Side-chain swaps in an antibody against a bacterial MORN repeat protein

The target is a bacterial MORN repeat-containing protein, or possibly one domain of it. Its binding site is made of loops and mixes hydrophobic side chains with small polar and acidic ones.

Target sequence: MDWLWTWSGTYFGYREGDNLWTYDGRHVGRFTGTDVFACDGAYLGELIGDNRLITDRAKLGWRQDGFTPFETRIVYACCADYIGYEMDAGYEDFPAPKALTAKHNRERAARRYRTREQADAAVF

Starting antibody Fv: VH: EVQLQQSGTVLARPGASVKMSCKASGYTSSYSRIHWVKQRPGQGLEWIGTIPLSGDSISYNQKFKGKAKLTAVTSASTAYMEVSSLTNEDSAVYYCTRMLIKGGELKDYWGQGTSVTVSS VL: DVLMTQTPLSLPVSLGDQASISCRSSQSLLDSDNETALEWYLQKPGQSPKLLIYKASTRASGVPDRFSGSGSGTDFTLKISRVEAEDLGVYYCFQHGYWWTFGGGTKLEIK

Structure prediction before any mutation:
């Protein structure tokens, strides 16, 4: 279990095998190499070094096959926020866990789900 | 160059609230995190909490939950702290600070401090 | 909860003396990047704190080489090889390996 932070230093959660989990136990992504894809197959971002997640804006249109998330796990409140890195041109921060929660809930509540391929890639 | 400009000195009565500001200028983004630090006269530094300018990932020192409230206005690059139910123990200088890693170096930026005096 | 214990609380010196300030954490400050999450700050009267040392031993830009930091794990030391008048003030150690905690401070002052 490898703990992960966003580029700006927000504690995100952890990597277990090829699976990305939020600190509050939601299965939100899968790794292909260092790249991370959401359950609808949309690129979320990538791992830099051992433990920092960032989003490369050039890859925002990248997609893979989706997956069905695993059941929600328990909360792992292991870790505090870190000092962030300066954001380089062409990059943006990886979505915070709270942002993914809000997006997930909003999409469910609206009942007008579309596949990620049909949705604007700038939704985070 | 990044600079943090804090709001001016406050004189307040017990039981009131005070809201102070920390405006970031120079290179800033919604990802920039502002930390707040308290220093009572003649005493040490205490971390209060941290907020990104996006306002969406607030963390507090447990000691200050319910006493301090952090907010931010992203378009103004400004973080705010409100200290409520003021007592003499809240008389302090309050600093905002931004720390980041740039090119492997730790860079620190501090505001000039906001002095709050609570008196009857 | 990481406790930071800083000693001494007051350190009277003569100009030109060596000064040594100790900081102990209640748990290891090695973060998941294998870096030591420990800094030293100097606060002069009426001023904001200023960074001296980060990663336990690396001097910040513009800090004179008479300042040196050492230590690992839980025990850390700041040394000033030859104290000058502009070095007077309060020194704080600071950890950010698990949340954010300042030490209690060490006042460096003239005998």
């Amino acid at each position: 279990m490898d703990w992960l932070w966003t580029w700006s230093g927000t504690y995100f959660g952890y990597r277990e095998g090829d699976n990305l989990w939020t600190y509050d136990g939601r299965h939100v992504g899968r790794f292909t190499g260092t790249d991370v894809f959401a359950c609808d197959g949309a690129y979320l971002g990538e791992l830099i070094g051992d433990n920092r997640l960032i989003t490369d804006r050039a890859k925002l249109g990248w997609r893979q096959d989706g997956f069905t998330p695993f059941e929600t796990r328990i909360v792992y409140a292991c870790c505090a926020d870190y000092i962030g890195y300066e954001m380089d041109a062409g990059y943006e921060d990886f979505p915070a866990p709270k942002a993914l929660t809000a997006k997930h809930n909003r999409e469910r509540a609206a009942r007008r789900y579309r596949t990620r391929e049909q949705a604007d890639a700038a939704v985070f | 160059e990044v600079q943090l400009q804090q709001s001016g000195t406050v004189l307040a009565r017990p039981g009131a609230s005070v809201k102070m500001s920390c405006k970031a200028s120079g290179y800033t983004s919604s990802y920039s995190r502002i930390h707040w630090v308290k220093q009572r006269p003649g005493q040490g530094l205490e971390w209060i909490g941290t907020i990104p300018l996006s306002g969406d990932s607030i963390s507090y020192n447990q000691k200050f939950k319910g006493k301090a409230k952090l907010t931010a206005v992203t378009s103004a690059s400004t973080a705010y702290m409100e200290v409520s139910s003021l007592t003499n123990e809240d008389s302090a200088v309050y600093y905002c600070t931004r720390m980041l890693i740039k090119g492997g170096e730790l860079k620190d930026y501090w505001g000039q401090g906001t002095s709050v005096t609570v008196s009857s | 909860d990481v406790l930071m214990t800083q000693t001494p609380l007051s350190l009277p010196v003569s100009l030109g003396d060596q000064a040594s300030i100790s900081c102990r954490s209640s748990q290891s400050l090695l973060d998941s990047d294998n870096e030591t999450a420990l800094e030293w700050y100097l606060q002069k009267p009426g001023q904001s704190p200023k960074l001296l040392i980060y990663k336990a031993s690396t001097r910040a830009s513009g800090v004179p080489d008479r300042f040196s930091g050492s230590g690992s794990g839980t025990d850390f030391t700041l040394k000033i090889s030859r104290v000058e008048a502009e070095d007077l003030g309060v020194y704080y150690c600071f950890q950010h390996g698990y949340w954010w905690t300042f030490g209690g401070g060490t006042k460096l002052e003239i005998k």

Numbering is sequential along each chain. Antibody residues are marked VH or VL, and unmarked residues belong to the target. All structures and changes in binding were computed, and none was checked by experiment.

In the starting model, CDR-H3 lay along target residues I83 to E86, with VH I101 hydrogen bonding backbone to backbone with G84 and E86. VH R33 reached T10 and D81, while CDR-L1 met N51 and Y82. This design was the first reference against which variants were compared.

The first variant, VH P52L + VL W100F, was favored by the calculation and became the reference. In CDR-H2, the proline had made no steady contact, whereas leucine rested against S8. In CDR-L3, tryptophan had packed on I83, and the smaller phenylalanine spread its contacts across D81, Y82 and I83, suggesting a closer fit. VH R33 also gained a hydrogen bond to the S8 backbone, VH S57 gained one to T10, and VL Y98 reached A80, although VH L106 loosened from I83. Either swap could have supplied the gain.

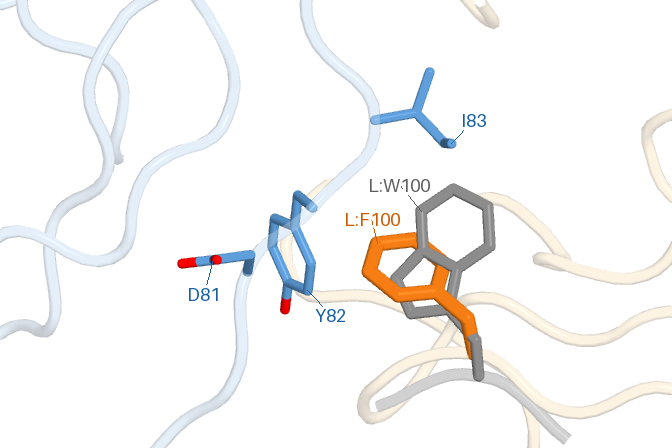
VL W100F beside target D81, Y82 and I83, with the old side chain gray, the new one orange and target residues blue. Each close-up shows one of several predicted models, with close polar atoms joined by dashes; the discussion ignores those that don't recur across predictions.

VH L100Y + L106F, both in CDR-H3, was expected to be a stronger binder and was carried forward. Tyrosine lay against E86, as leucine had. At VH 106, leucine had only grazed I83, but phenylalanine packed against it. A larger hydrophobic side chain plausibly closed a gap there, though its share of the benefit was not isolated.

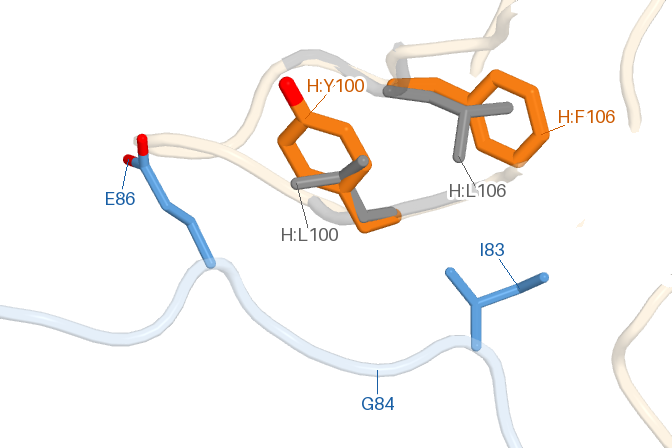
VH L100Y + L106F with target I83, G84 and E86.

The calculation favored VL D31L + W99G, which became the new reference. The CDR-L1 aspartate had no steady partner in the preceding model, while leucine settled against the Y82 ring. In CDR-L3, glycine gave up tryptophan's packing on A80 and D81, and VL Y98 lost A80 too. The benefit may have come from removing a negative charge near an acidic site, or from relieving crowding in the loop.

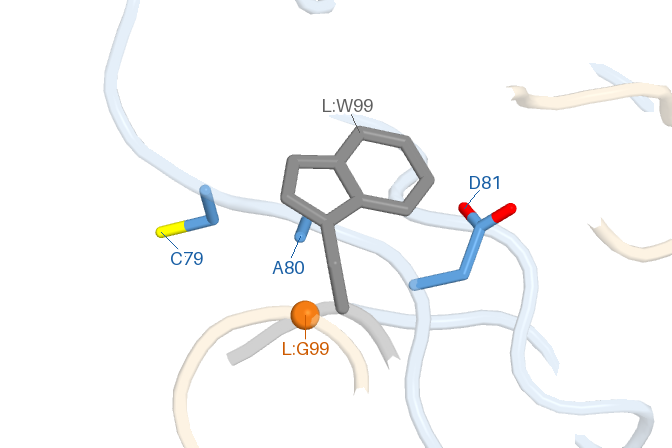
VL W99G with target C79, A80 and D81.

VH R33E + S59R was expected to be a weaker binder, so the reference stayed. The CDR-H1 arginine had formed a salt bridge with D81 and hydrogen bonds to T10 and the S8 backbone, and the CDR-H2 serine had also bonded to D81. The variant adopted a different pose. VH E33 paired with R73, while VH R59 met M1, Y14 and E16 but sat near the like charge of R73. Reversing the charge opposite D81 probably helped dislodge the original arrangement.

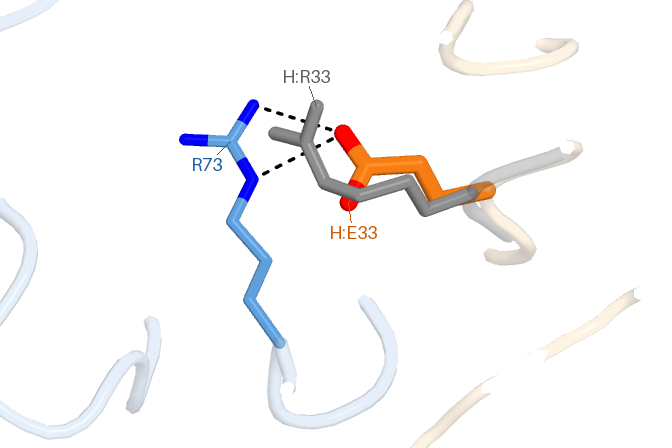
VH R33E with target R73, the old binder overlaid on the new pose.

With VH I101L + K102R, predicted binding was essentially unchanged, and the swaps were not kept. Leucine preserved isoleucine's packing on I83 and Y85 and its backbone bonds to G84 and E86. Arginine still lay against E86 but lacked lysine's salt bridge. That bridge therefore seemed dispensable, at least in this pairing.

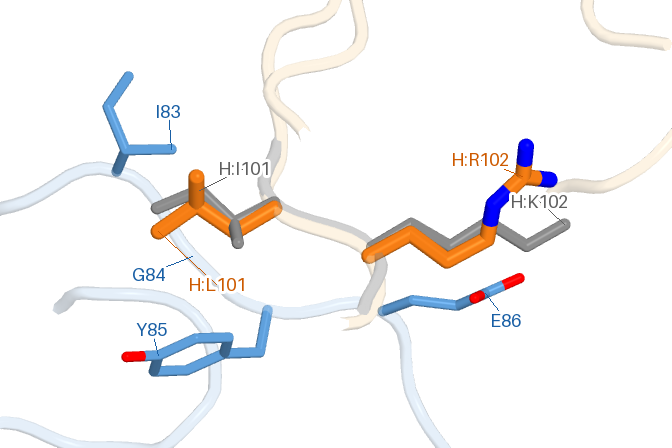
VH I101L + K102R with target I83, G84, Y85 and E86.

VH Y31N + S57L was strongly disfavored by the calculation and was dropped. The CDR-H1 tyrosine had packed against D93, whereas the shorter asparagine only brushed M87. Leucine at VH 57 still touched T10 but had no hydroxyl to maintain serine's hydrogen bond, and VH L52 lost its hold on S8. Contact thinned across this side of the interface, and either swap might have been responsible.

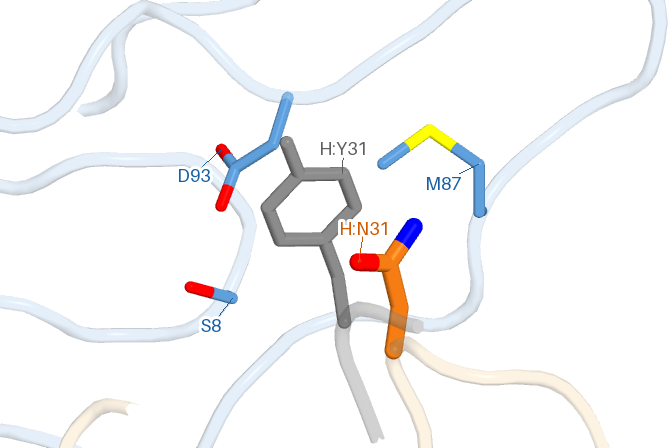
VH Y31N with target S8, M87 and D93.

VL L31Q + G97S left the calculation indifferent, and the reference stood. Glutamine made only glancing contact with Y82, where leucine had packed. In CDR-L3, serine was as marginal to Y82 as glycine had been. Leucine's contact with the ring thus appeared to contribute little.

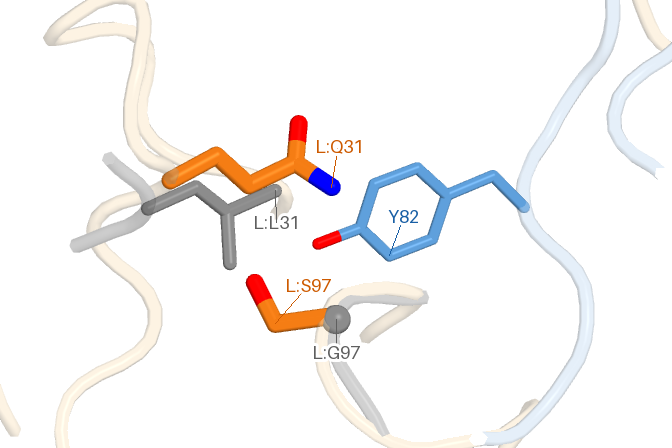
VL L31Q + G97S with target Y82.

VH H35I + S57R was expected to bind about as well as the reference and was not adopted. Histidine had scarcely reached I83, and isoleucine found no steady partner. Arginine exchanged serine's hydrogen bond to T10 for a salt bridge with D81, while still resting on T10. VH R33 gained a bond to the Y82 backbone, but VH M99 slipped off I83 and VL F100 off D81. These gains and losses may have cancelled.

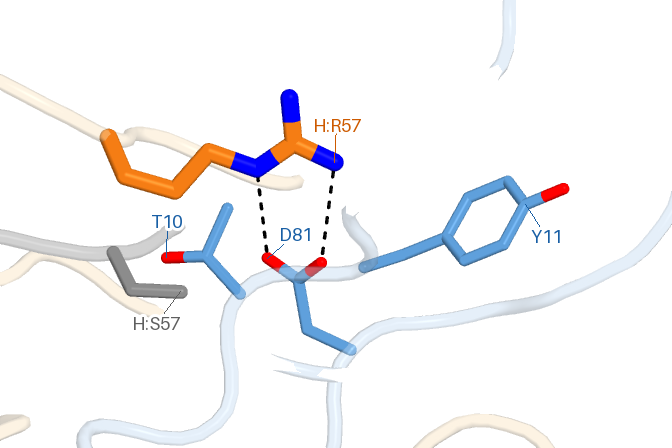
VH S57R with target T10, Y11 and D81.

A much weaker binder was expected from VH Y31H + VL F100L, which was discarded. Histidine lay against M87 instead of tyrosine's partner, D93. Leucine at VL 100 held none of phenylalanine's contacts with D81, Y82 and I83, suggesting that this spot needed a broad ring. This was also the second large setback involving VH Y31, although both times another swap came with it.

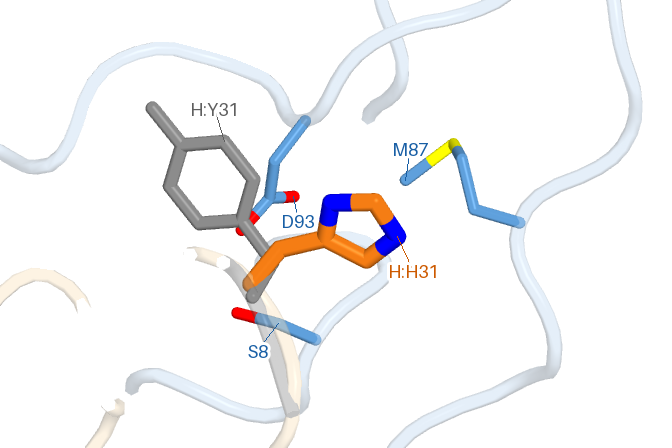
VH Y31H with target S8, M87 and D93.

The calculation disfavored VH L52R + VL D33N, leaving the reference in place. Arginine replaced leucine's packing on S8 with a hydrogen bond and formed a salt bridge with D93. However, VH R33 lost its bond to the S8 backbone, and VL L31 left Y82. The CDR-L1 asparagine, like the aspartate before it, merely skirted D50 and Y85. The new polar contacts apparently did not repay the disturbance around them.

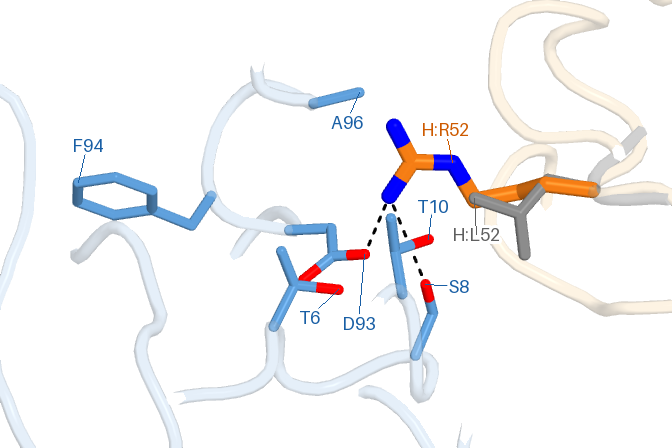
VH L52R with target S8, T10, D93 and neighbors, the old binder overlaid on the new pose.

VL L31F + D33I made no appreciable difference to predicted binding and was set aside. Phenylalanine did not retain leucine's contact with Y82, and isoleucine lost even the faint contact that aspartate had with D50 and Y85. Hydrophobic side chains seemed to add nothing here without a surface to rest on.

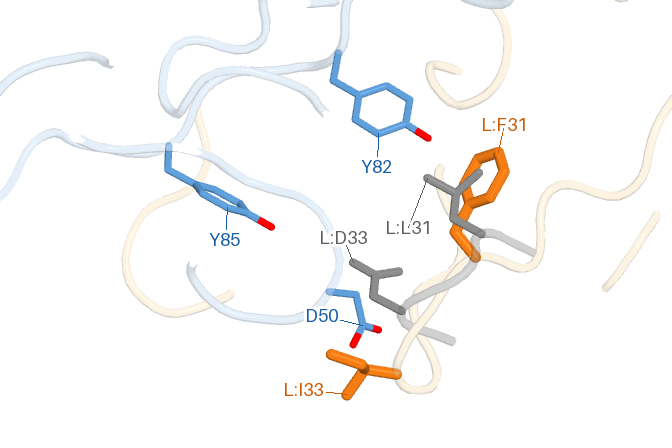
VL L31F + D33I with target D50, Y82 and Y85.

For VH M99F + F106I, the calculation showed no clear preference, so the reference remained. Both CDR-H3 positions packed on I83 before and after, while VL H96 lost I83 and VL L31 lost Y82. The surface around I83 seemed to accept more than one arrangement of hydrophobic side chains, perhaps because growth at one position offset shrinkage at the other.

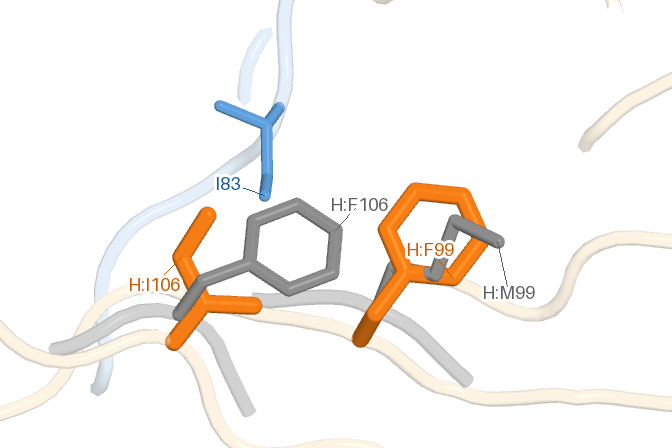
VH M99F + F106I with target I83.

VL S32A + G99R was disfavored by the calculation and went no further. Alanine removed the CDR-L1 hydroxyl that had bonded to N51, leaving only light contact with D50 and N51. Arginine packed against A80, which glycine had hardly touched, but formed no salt bridge. The cost could have come from the lost bond or from putting a side chain back at VL 99.

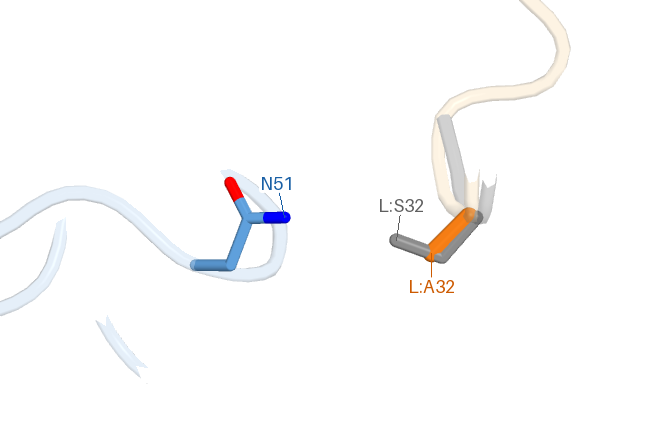
VL S32A with target N51.

VH H35Y + VL S32I came out level with the reference in the calculation and was not retained. Tyrosine packed on I83, which histidine had only grazed. Isoleucine, like alanine earlier, gave up serine's bond to N51 and just brushed D50 and N51. Either that bond mattered little or the added packing compensated for it.

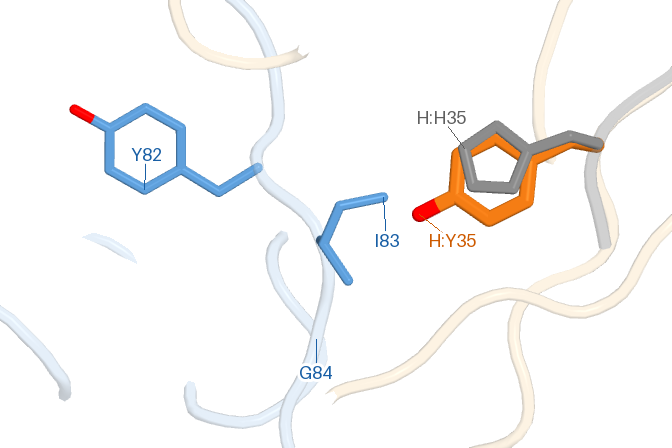
VH H35Y with target Y82, I83 and G84.

VH I101S + VL G99W was expected to bind more weakly, and the reference was kept. Serine preserved the backbone bonds to G84 and E86 and the contact with Y85, but lost isoleucine's packing on I83. Tryptophan regained A80 and D81, and VL Y98 returned to A80. Since leucine had been tolerated at VH 101, the missing hydrophobic bulk was a plausible cause, as was the bulk restored at VL 99.

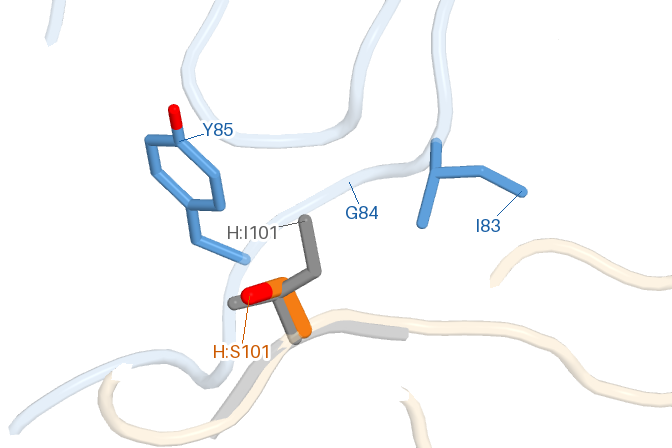
VH I101S with target I83, G84 and Y85.

The calculation heavily disfavored VH L52I + VL G99L, and it was not carried forward. Isoleucine packed on S8 just as leucine had, and the new VL leucine added contact with A80, so the contacts did not explain the drop. Isoleucine's branching next to the backbone may have fitted poorly. Alternatively, CDR-L3 may have needed glycine's small size or flexibility, since every variant replacing VL G99 was disfavored, though always with a second swap.

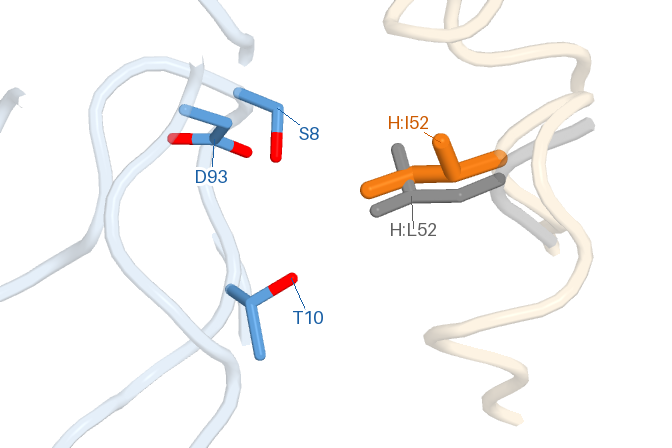
VH L52I with target S8, T10 and D93.

The best design overall was the third variant, carrying VH P52L + L100Y + L106F and VL D31L + W99G + W100F. It was expected to be a much stronger binder than the starting antibody, and its interface was modelled with confidence.

Final antibody Fv: VH: EVQLQQSGTVLARPGASVKMSCKASGYTSSYSRIHWVKQRPGQGLEWIGTILLSGDSISYNQKFKGKAKLTAVTSASTAYMEVSSLTNEDSAVYYCTRMYIKGGEFKDYWGQGTSVTVSS VL: DVLMTQTPLSLPVSLGDQASISCRSSQSLLLSDNETALEWYLQKPGQSPKLLIYKASTRASGVPDRFSGSGSGTDFTLKISRVEAEDLGVYYCFQHGYGFTFGGGTKLEIK

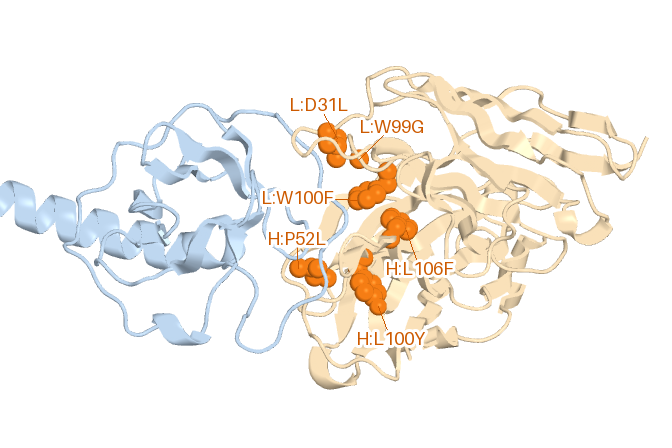
The final complex, with the target pale blue, the antibody pale orange and side chains that differ from the start as orange spheres.

For this target, the predictions favored hydrophobic cover around I83, supplied by VH M99, I101 and F106 together with VL H96 and F100. Some exchanges among hydrophobic residues were tolerated, but the preferred designs kept isoleucine or leucine at VH 101, its backbone paired with G84 and E86, and phenylalanine at VL 100. Beside this patch, they kept the positive VH R33 and the hydroxyl of VH S59 facing D81, leucine at VH 52 against S8, and tyrosine at VH 31 against D93. VH 57 worked as a serine bonding to T10 or an arginine reaching D81. VH Y100 and K102 covered E86, though the salt bridge appeared optional, and CDR-L1 accepted considerable variation.

The predictions argued against a negative charge at VH 33, smaller side chains at VH 31 or VL 100, serine at VH 101, and replacing VH L52 or VL G99. Because every swap was made in a pair, these position-by-position preferences remained inferences. Added contacts and salt bridges were not enough to earn a predicted gain, and the calculation generally preferred designs that kept the packing on I83 and the polar network around S8, T10 and D81 intact.